# Replacements in an antibody Fv against elongation factor 1-beta

Our target was elongation factor 1-beta from Methanomicrobiaceae: MGDVAVIIKIMPTSPEVDLDALQALIKEKLPGTQDLVVEPIGFGLSSLKAAIVVPDAEGSTEEAEATLRGLEGVESAEIVSVTLT

We started from this Fv, numbered sequentially along each chain: VH: QVQLQQSGPRLVRPSQTLSLTCAISGDSITTRYNVWSWIRQSPSRGLEWLGRTLYYRRWYNDYAVSVKSRITVNPDTSRNQFTLQLNSVTPEDTALYYCARQQDTPSALFAYYIDYWGQGTLVTVSS VL: QSALTQPASVSGSPGQSITISCTGTSSDVSRLDDVNWYQQHPDKAPKVLLYEVSKRPSGVSSRFSGSKSGNTASLTISGLQAEDQADYHCSSYGSSEPWVFGGGTKLTVL

Here is the predicted structure of the unmutated complex.
Amino acid sequence: MGDVAVIIKIMPTSPEVDLDALQALIKEKLPGTQDLVVEPIGFGLSSLKAAIVVPDAEGSTEEAEATLRGLEGVESAEIVSVTLT
Amino acid sequence: QVQLQQSGPRLVRPSQTLSLTCAISGDSITTRYNVWSWIRQSPSRGLEWLGRTLYYRRWYNDYAVSVKSRITVNPDTSRNQFTLQLNSVTPEDTALYYCARQQDTPSALFAYYIDYWGQGTLVTVSS
Amino acid sequence: QSALTQPASVSGSPGQSITISCTGTSSDVSRLDDVNWYQQHPDKAPKVLLYEVSKRPSGVSSRFSGSKSGNTASLTISGLQAEDQADYHCSSYGSSEPWVFGGGTKLTVL
Repeated sequence: MGDVAVIIKIMPTSPEVDLDALQALIKEKLPGTQDLVVEPIGFGLSSLKAAIVVPDAEGSTEEAEATLRGLEGVESAEIVSVTLT
Repeated sequence: QVQLQQSGPRLVRPSQTLSLTCAISGDSITTRYNVWSWIRQSPSRGLEWLGRTLYYRRWYNDYAVSVKSRITVNPDTSRNQFTLQLNSVTPEDTALYYCARQQDTPSALFAYYIDYWGQGTLVTVSS
Repeated sequence: QSALTQPASVSGSPGQSITISCTGTSSDVSRLDDVNWYQQHPDKAPKVLLYEVSKRPSGVSSRFSGSKSGNTASLTISGLQAEDQADYHCSSYGSSEPWVFGGGTKLTVL
């Protein structure tokens, strides 16, 4: 029973969201976070892409996704890939 | 030996839906960590990634921002194939369409490469 | 406008070495740690030559090598052969998409 890295695309609620603070909150709530990248998408908007290590177990990737969806400043969080660690 | 065999119409009228199918042999569409993609090629824009699907306990999708409102990639496990649907096409969607298998690279969390490509389908969008 | 810039064409003679560049032109793709290279012969699908800058998949000749310096990745083909005449594409992870491709380079073997 190993681990996987889940890749989650995160959309902030507005361009005014403090992305540095949001990144810090993500790392605090999901300690398995290995990488966070801010992705400009145009018109002053950015998204984040997070690589989060979770157990290779049923529900673990969904739990990470749900945690991100519950954070202040997050409009959406969507799993886009699951990869080897 | 993995092979990706494409099928679908070569002429589509503007405003209609472009639909293509990619049949997989020598691998399973649900093999862990394999990622199944659609890419197109045109003289004016070169190679463009459109979208992908992968299976890990359930299906996950990711789509290019430029087409996200119009695209769907659908897996079919019973036939071991996946489809591209691109709605509301215009002549700018005229291109050579490829399906592909992405190979995960363990040393880079966001890095992938394509190790198998379908034969390509030239789709023309015109009246 | 591609976020990865390649020369439109390069040429070389049999036996020579040639180099094809791929330069990140946007802050979103200037890191180039994950550059892949694909070879595409006329009327054929591309095939992978290199991944992660310099790694060769099984079955790819050691005549193909890769490197990077700063925001430029390079494909070098040594011992140039007639069958190397093809289009060459670089790709990298983009900030908003898993693939950003260069515009492609046509290699002519003279």

All the structures here were predicted, and every binding outcome was computed from them rather than measured.

## VH N34H

We began in CDR-H1, where histidine replaced VH N34, a residue with no lasting contact with the target. Once this replacement was made, binding was expected to increase over the starting design.

The histidine did not engage the target either, and VH Y60 lost its hydrogen bonds to target T61 and E62, so the contacts did not explain the gain. This variant became the parent, the design on which further replacements were made.

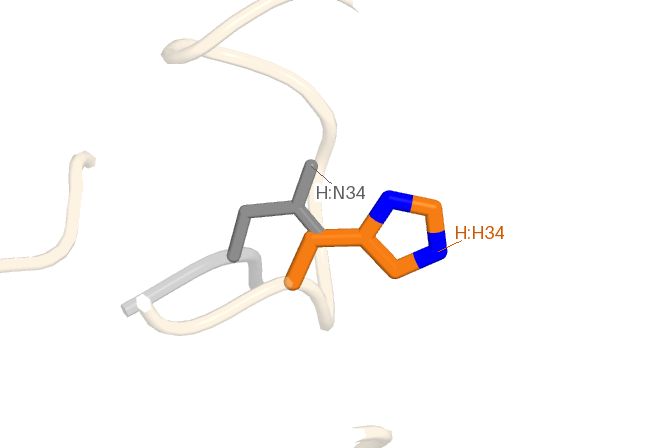
VH N34H, with the old side chain gray and the new one orange; target residues, otherwise blue, were too distant to draw. Dashes in these pictures mark polar contacts in a single prediction; some don't hold up in repeat predictions, and the text doesn't count them.

## VH V35D

Next door, VH V35 also had no settled partner on the target. With aspartate in its place, the binder was predicted to outbind the parent.

The aspartate only brushed target S81, while VH F110 picked up packing against target A50. The benefit may have been indirect, through the seating of nearby loops. VH V35D was carried forward.

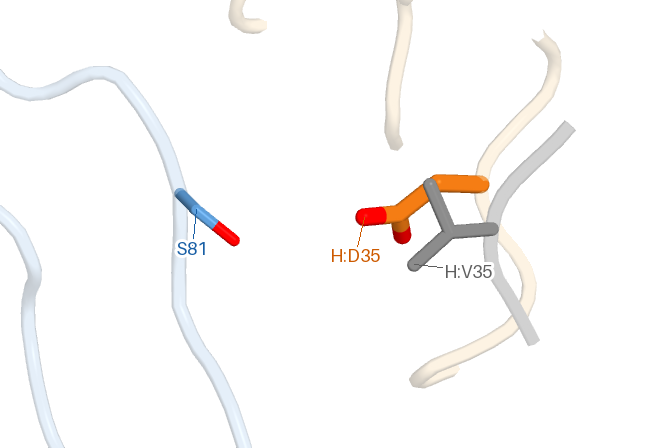
VH V35D beside target S81.

## VL S96N

In CDR-L3, VL S96 grazed target E39 and P40. With VL S96N, the modelled interaction was essentially undisturbed.

Asparagine made only glancing contact with target E39, suggesting that either small polar residue suited this edge of the interface. The parent stayed.

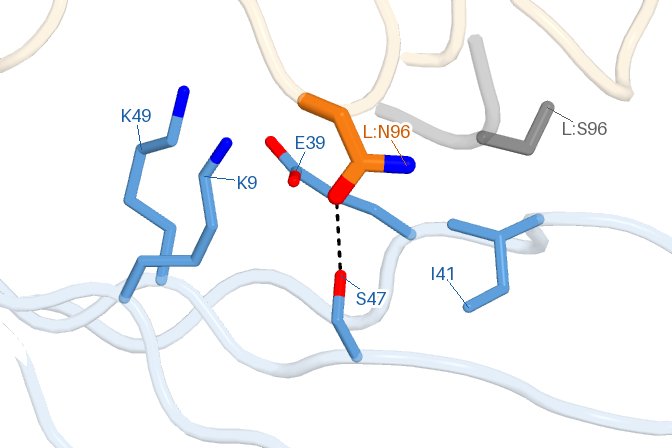
VL S96N near target K9, E39 and K49, with the old binder laid onto the new pose.

## VH A108S + VL P57A + VL S96N

That asparagine returned alongside replacements at VH A108 in CDR-H3 and VL P57 in CDR-L2, neither of which held the target. In the prediction, this variant engaged the target more strongly than the parent did.

VH S108 and VL A57 formed no lasting contacts, and VL N96 skimmed target E39 and P40, as serine had. Elsewhere, VH K68 gained a salt bridge to target E78, and VH L109 settled against target A5. A subtle repositioning may have helped, but no single replacement could be credited. All three entered the parent.

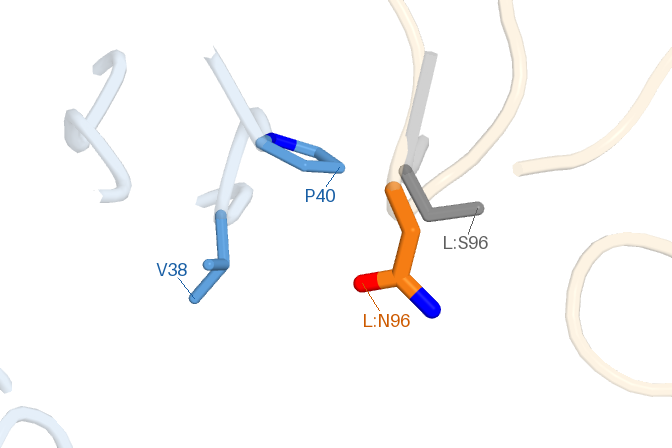
VL S96N in the combined variant, with target V38 and P40.

## VH R57G

In CDR-H2, VH R57 formed a salt bridge with target D56 and lay against target A57 and E58. The glycine variant was predicted to lose a great deal of affinity.

Glycine kept none of those contacts. Arginine's charge and reach probably suited this acidic loop, and glycine may also have loosened the binder's backbone. Arginine was retained.

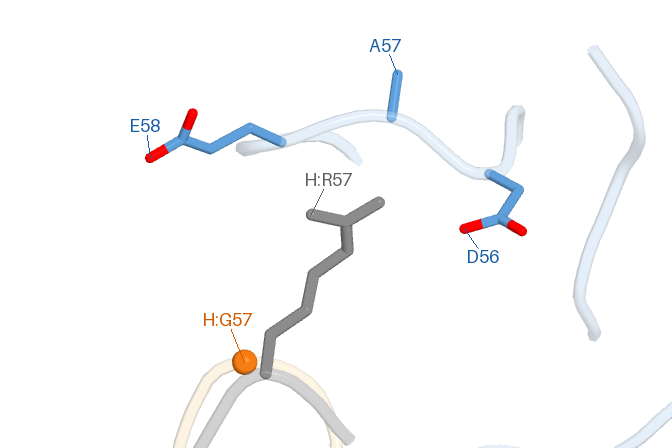
VH R57G opposite target D56, A57 and E58.

## VL Y93N

VL Y93 rested on target V37 and hydrogen-bonded to target E39. Once asparagine replaced it, binding was expected to stay about level with the parent.

The shorter side chain lost both contacts, while VH Y112 gained a hydrogen bond to target S81. Perhaps that compensated, or perhaps the tyrosine had contributed little. The parent was unchanged.

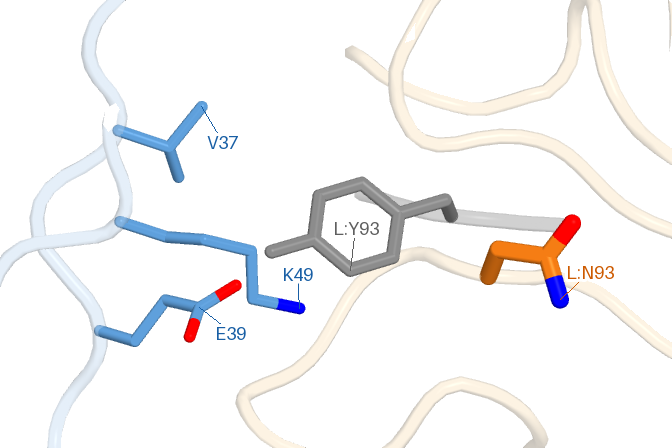
VL Y93N with target V37, E39 and K49.

## VH F110V

In CDR-H3, VH F110 spread across target I7, D35, V37, K49, A50 and A51. With valine there, the binder was predicted to fall far short of the parent.

Valine scarcely reached target I7, although VL Y93 gained packing on target K49. Being hydrophobic was apparently insufficient without the breadth of a ring to cover these strands. Phenylalanine stayed.

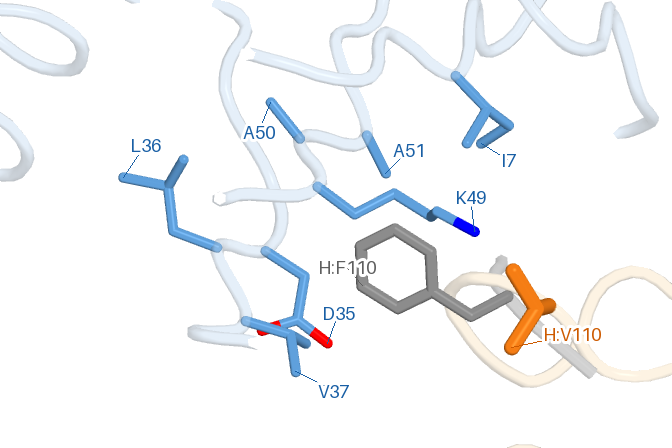
VH F110V over target I7, D35, V37, K49 and A51.

## VH D35Y + VH Y60F + VH L109G

In the parent, VH D35 brushed target S81, VH Y60 leaned on target I79, and VH L109 nestled against target A5, Q34 and A51. Due to these replacements together, the modelled interaction was severely undermined.

VH Y35 hydrogen-bonded to the backbone of target V82, and VH F60 still met target I79, but VH G109 only grazed target I7 and T83. Losing leucine's nonpolar packing was a plausible cause, though no variant isolated it. None of the three was kept.

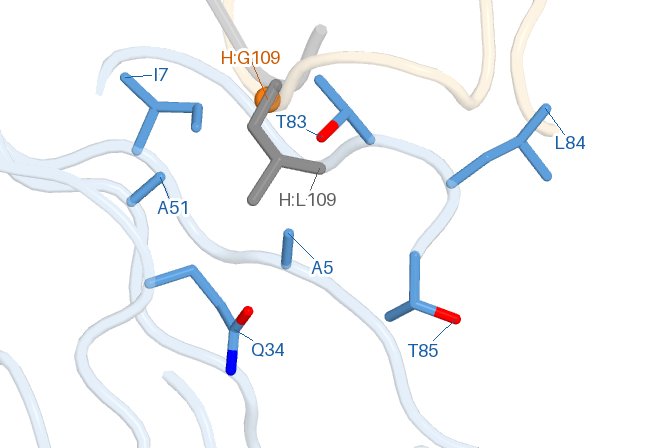
VH L109G with target A5, I7, Q34, A51 and T83.

## VH R32N + VH F110Y + VL S95D

Before these replacements, VH R32 formed a salt bridge with target D56, VH F110 covered its patch of strands, and VL S95 had no regular partner. The variant was predicted to engage the target far less strongly than the parent did.

VH N32 lost the salt bridge, and VH Y110 held only target D35, through packing and a hydrogen bond. VL D95 met target P40, whose backbone hydrogen-bonded to VL N96. The lost charge pairing and ring coverage probably outweighed these additions, but their shares were unclear. The parent stood.

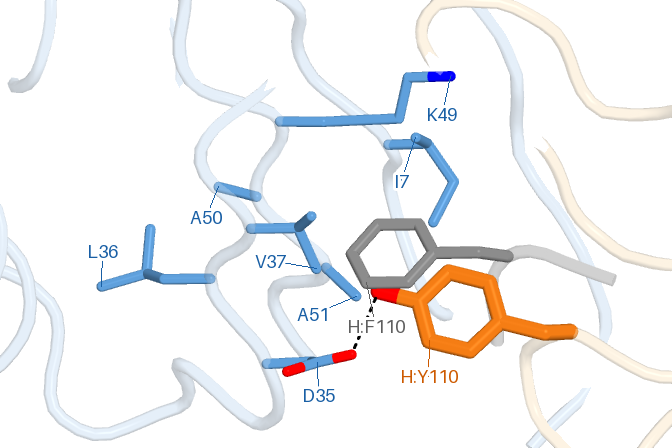
VH F110Y in the combined variant, with target I7, D35, V37 and K49.

## VH F110Y

Tyrosine then replaced VH F110 on its own, adding a hydroxyl to the ring that covered target I7, V37, A51 and their neighbours. This variant was expected to lose affinity.

Tyrosine kept target I7, V37 and K49 and hydrogen-bonded to that lysine's backbone, but gave up target D35, A50 and A51. VH L109 also left target A5. Accommodating the hydroxyl may have displaced the loop, a cost that new contacts from VH Y112 and VL Y93 did not seem to repay. The replacement was dropped.

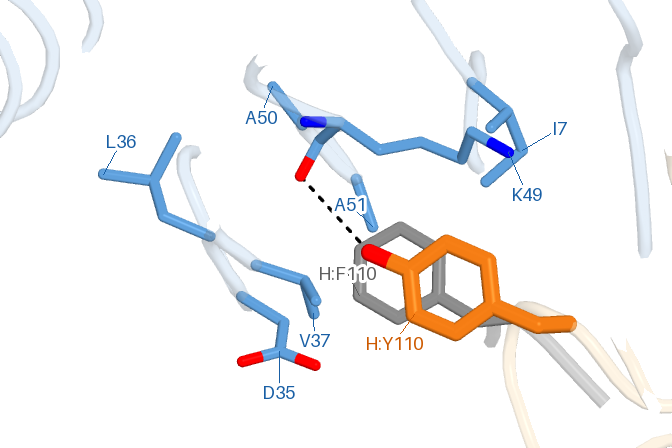
VH F110Y alone, with target I7, V37, K49 and A51.

## VH Y60V

Back in CDR-H2, VH Y60 lay against target I79. Once it became valine, binding was expected to remain roughly that of the parent.

Valine touched both I79 and V80 on the target, while VH D104 lost its packing on target T83. A smaller nonpolar side chain seemed sufficient here but offered no advantage, so the parent remained.

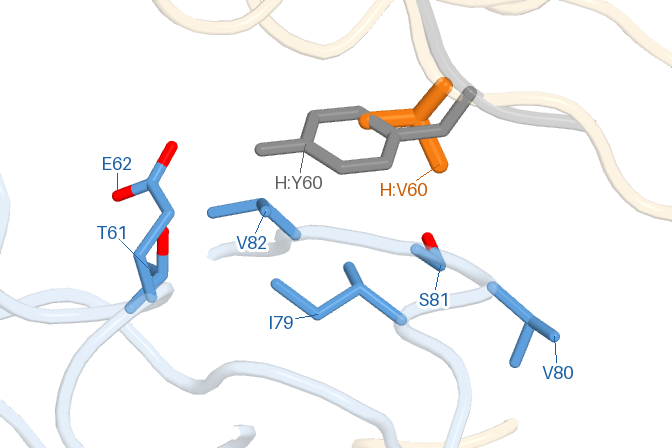
VH Y60V near target T61, E62, I79 and V80.

## VH F110K

This variant put lysine in place of VH F110, whose largely nonpolar patch also included target D35. As long as lysine was present, the binder was predicted to underperform the parent.

Lysine formed a salt bridge with target D35, and VL N96 gained a backbone hydrogen bond with target K9, but the ring's packing vanished. A charge pair apparently made up only part of that loss. The parent was kept.

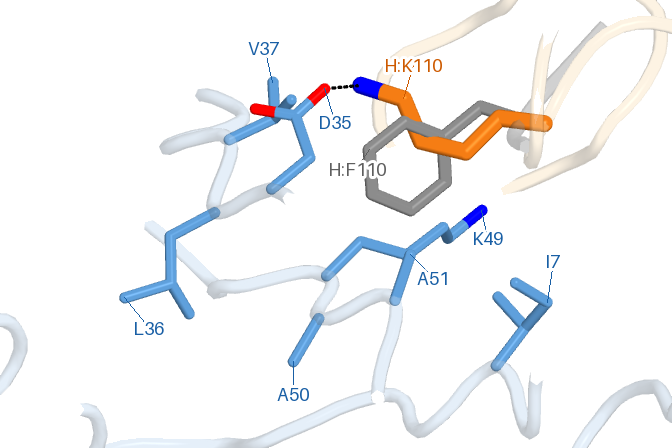
VH F110K with target I7, D35, V37 and K49.

## VH R52Y

VH R52, in CDR-H2, hydrogen-bonded to target S81. Due to VH R52Y, the computed interaction was weakened.

Tyrosine bonded to the backbone of target V80 instead. VH Y112 took up target S81, but VH K68 lost its salt bridge to target E78. The rigid ring may have shifted the fit along this strand, and it was not carried forward.

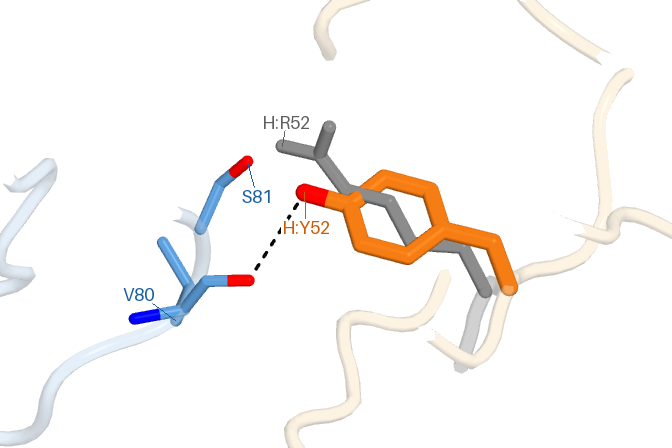
VH R52Y beside target V80 and S81.

## VH Y33L + VH R57N + VH N61V

VH Y33 lay along target V82, T83 and L84, VH R57 held the loop around target D56, and VH N61 skimmed target I79 and V80. With all three replaced, the modelled binder engaged the target much less strongly than the parent did.

VH L33 retained only target L84, VH N57 just grazed target E58, and VH V61 remained marginal. VH L54 gained packing on target V82, while VL R31 lost its salt bridge to target D35. Removing VH R57 probably contributed, given the glycine result, but the effects could not be separated. The variant was set aside.

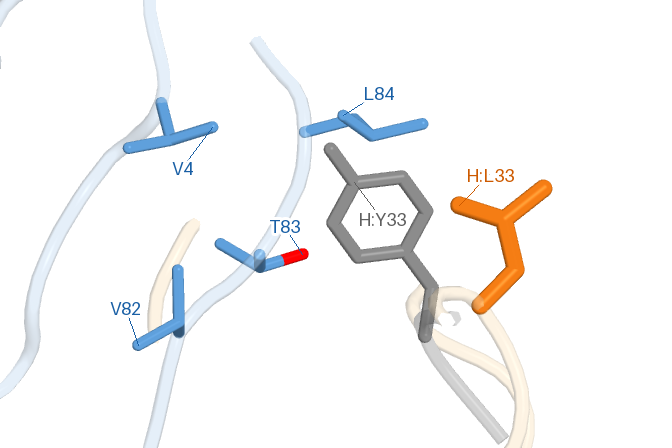
VH Y33L with target V4, V82, T83 and L84.

## VH F110H

Histidine offered a smaller, more polar ring where VH F110 covered the strands around target I7, V37 and A51. The variant was predicted to suffer a large loss of affinity.

Histidine found no stable contact, and VH L109 came away from target A5. The patch seemed to need a nonpolar surface as well as a flat one. The parent stayed.

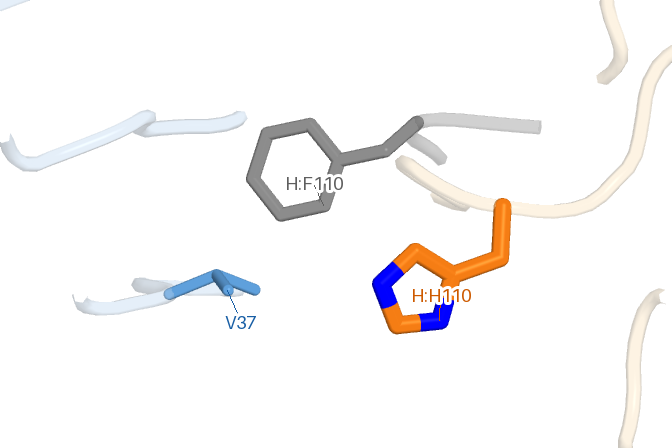
VH F110H near target V37, with the old binder laid onto the new pose.

## VH N34H + VH V35D + VH A108S + VL P57A + VL S96N

The best design overall carried these five replacements. It was predicted to bind far better than the start, with a confidently modelled interface.

Its sequence was: VH: QVQLQQSGPRLVRPSQTLSLTCAISGDSITTRYHDWSWIRQSPSRGLEWLGRTLYYRRWYNDYAVSVKSRITVNPDTSRNQFTLQLNSVTPEDTALYYCARQQDTPSSLFAYYIDYWGQGTLVTVSS VL: QSALTQPASVSGSPGQSITISCTGTSSDVSRLDDVNWYQQHPDKAPKVLLYEVSKRASGVSSRFSGSKSGNTASLTISGLQAEDQADYHCSSYGSNEPWVFGGGTKLTVL

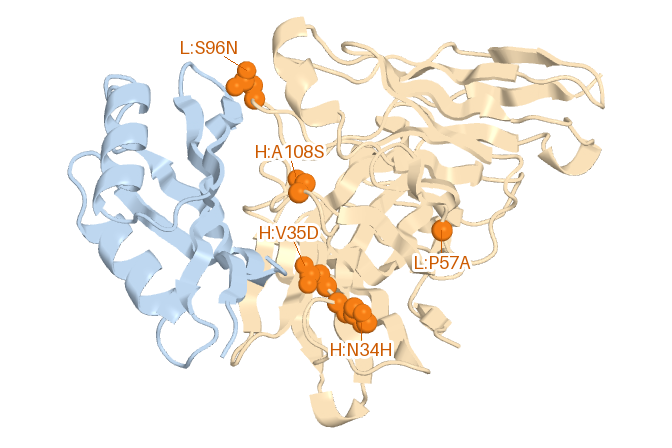
The final complex, with the target pale blue, the binder pale orange and side chains that differ from the start as orange spheres.

So what did this target want? The gains came from positions with little or no direct contact, while the main contacting residues were preserved. Above all, the predictions favored a broad nonpolar ring at VH 110: tyrosine and lysine fared worse than phenylalanine, and valine and histidine far worse. They also favored arginine at VH 57, facing the acidic loop, and at VH 52, beside target S81.

VH R32 supplied another salt bridge, and VH Y33 and L109 supplied bulky packing, though these were replaced only in combinations. VH Y56, R58 and K68 made contacts but were never varied. VH 60, VL 93 and VL 96 tolerated the single replacements tried.

Overall, the predictions favored nonpolar cover over the target's strands and positive charges beside its acidic residues, and they argued against trading the packing of VH F110 for a hydrogen bond or salt bridge.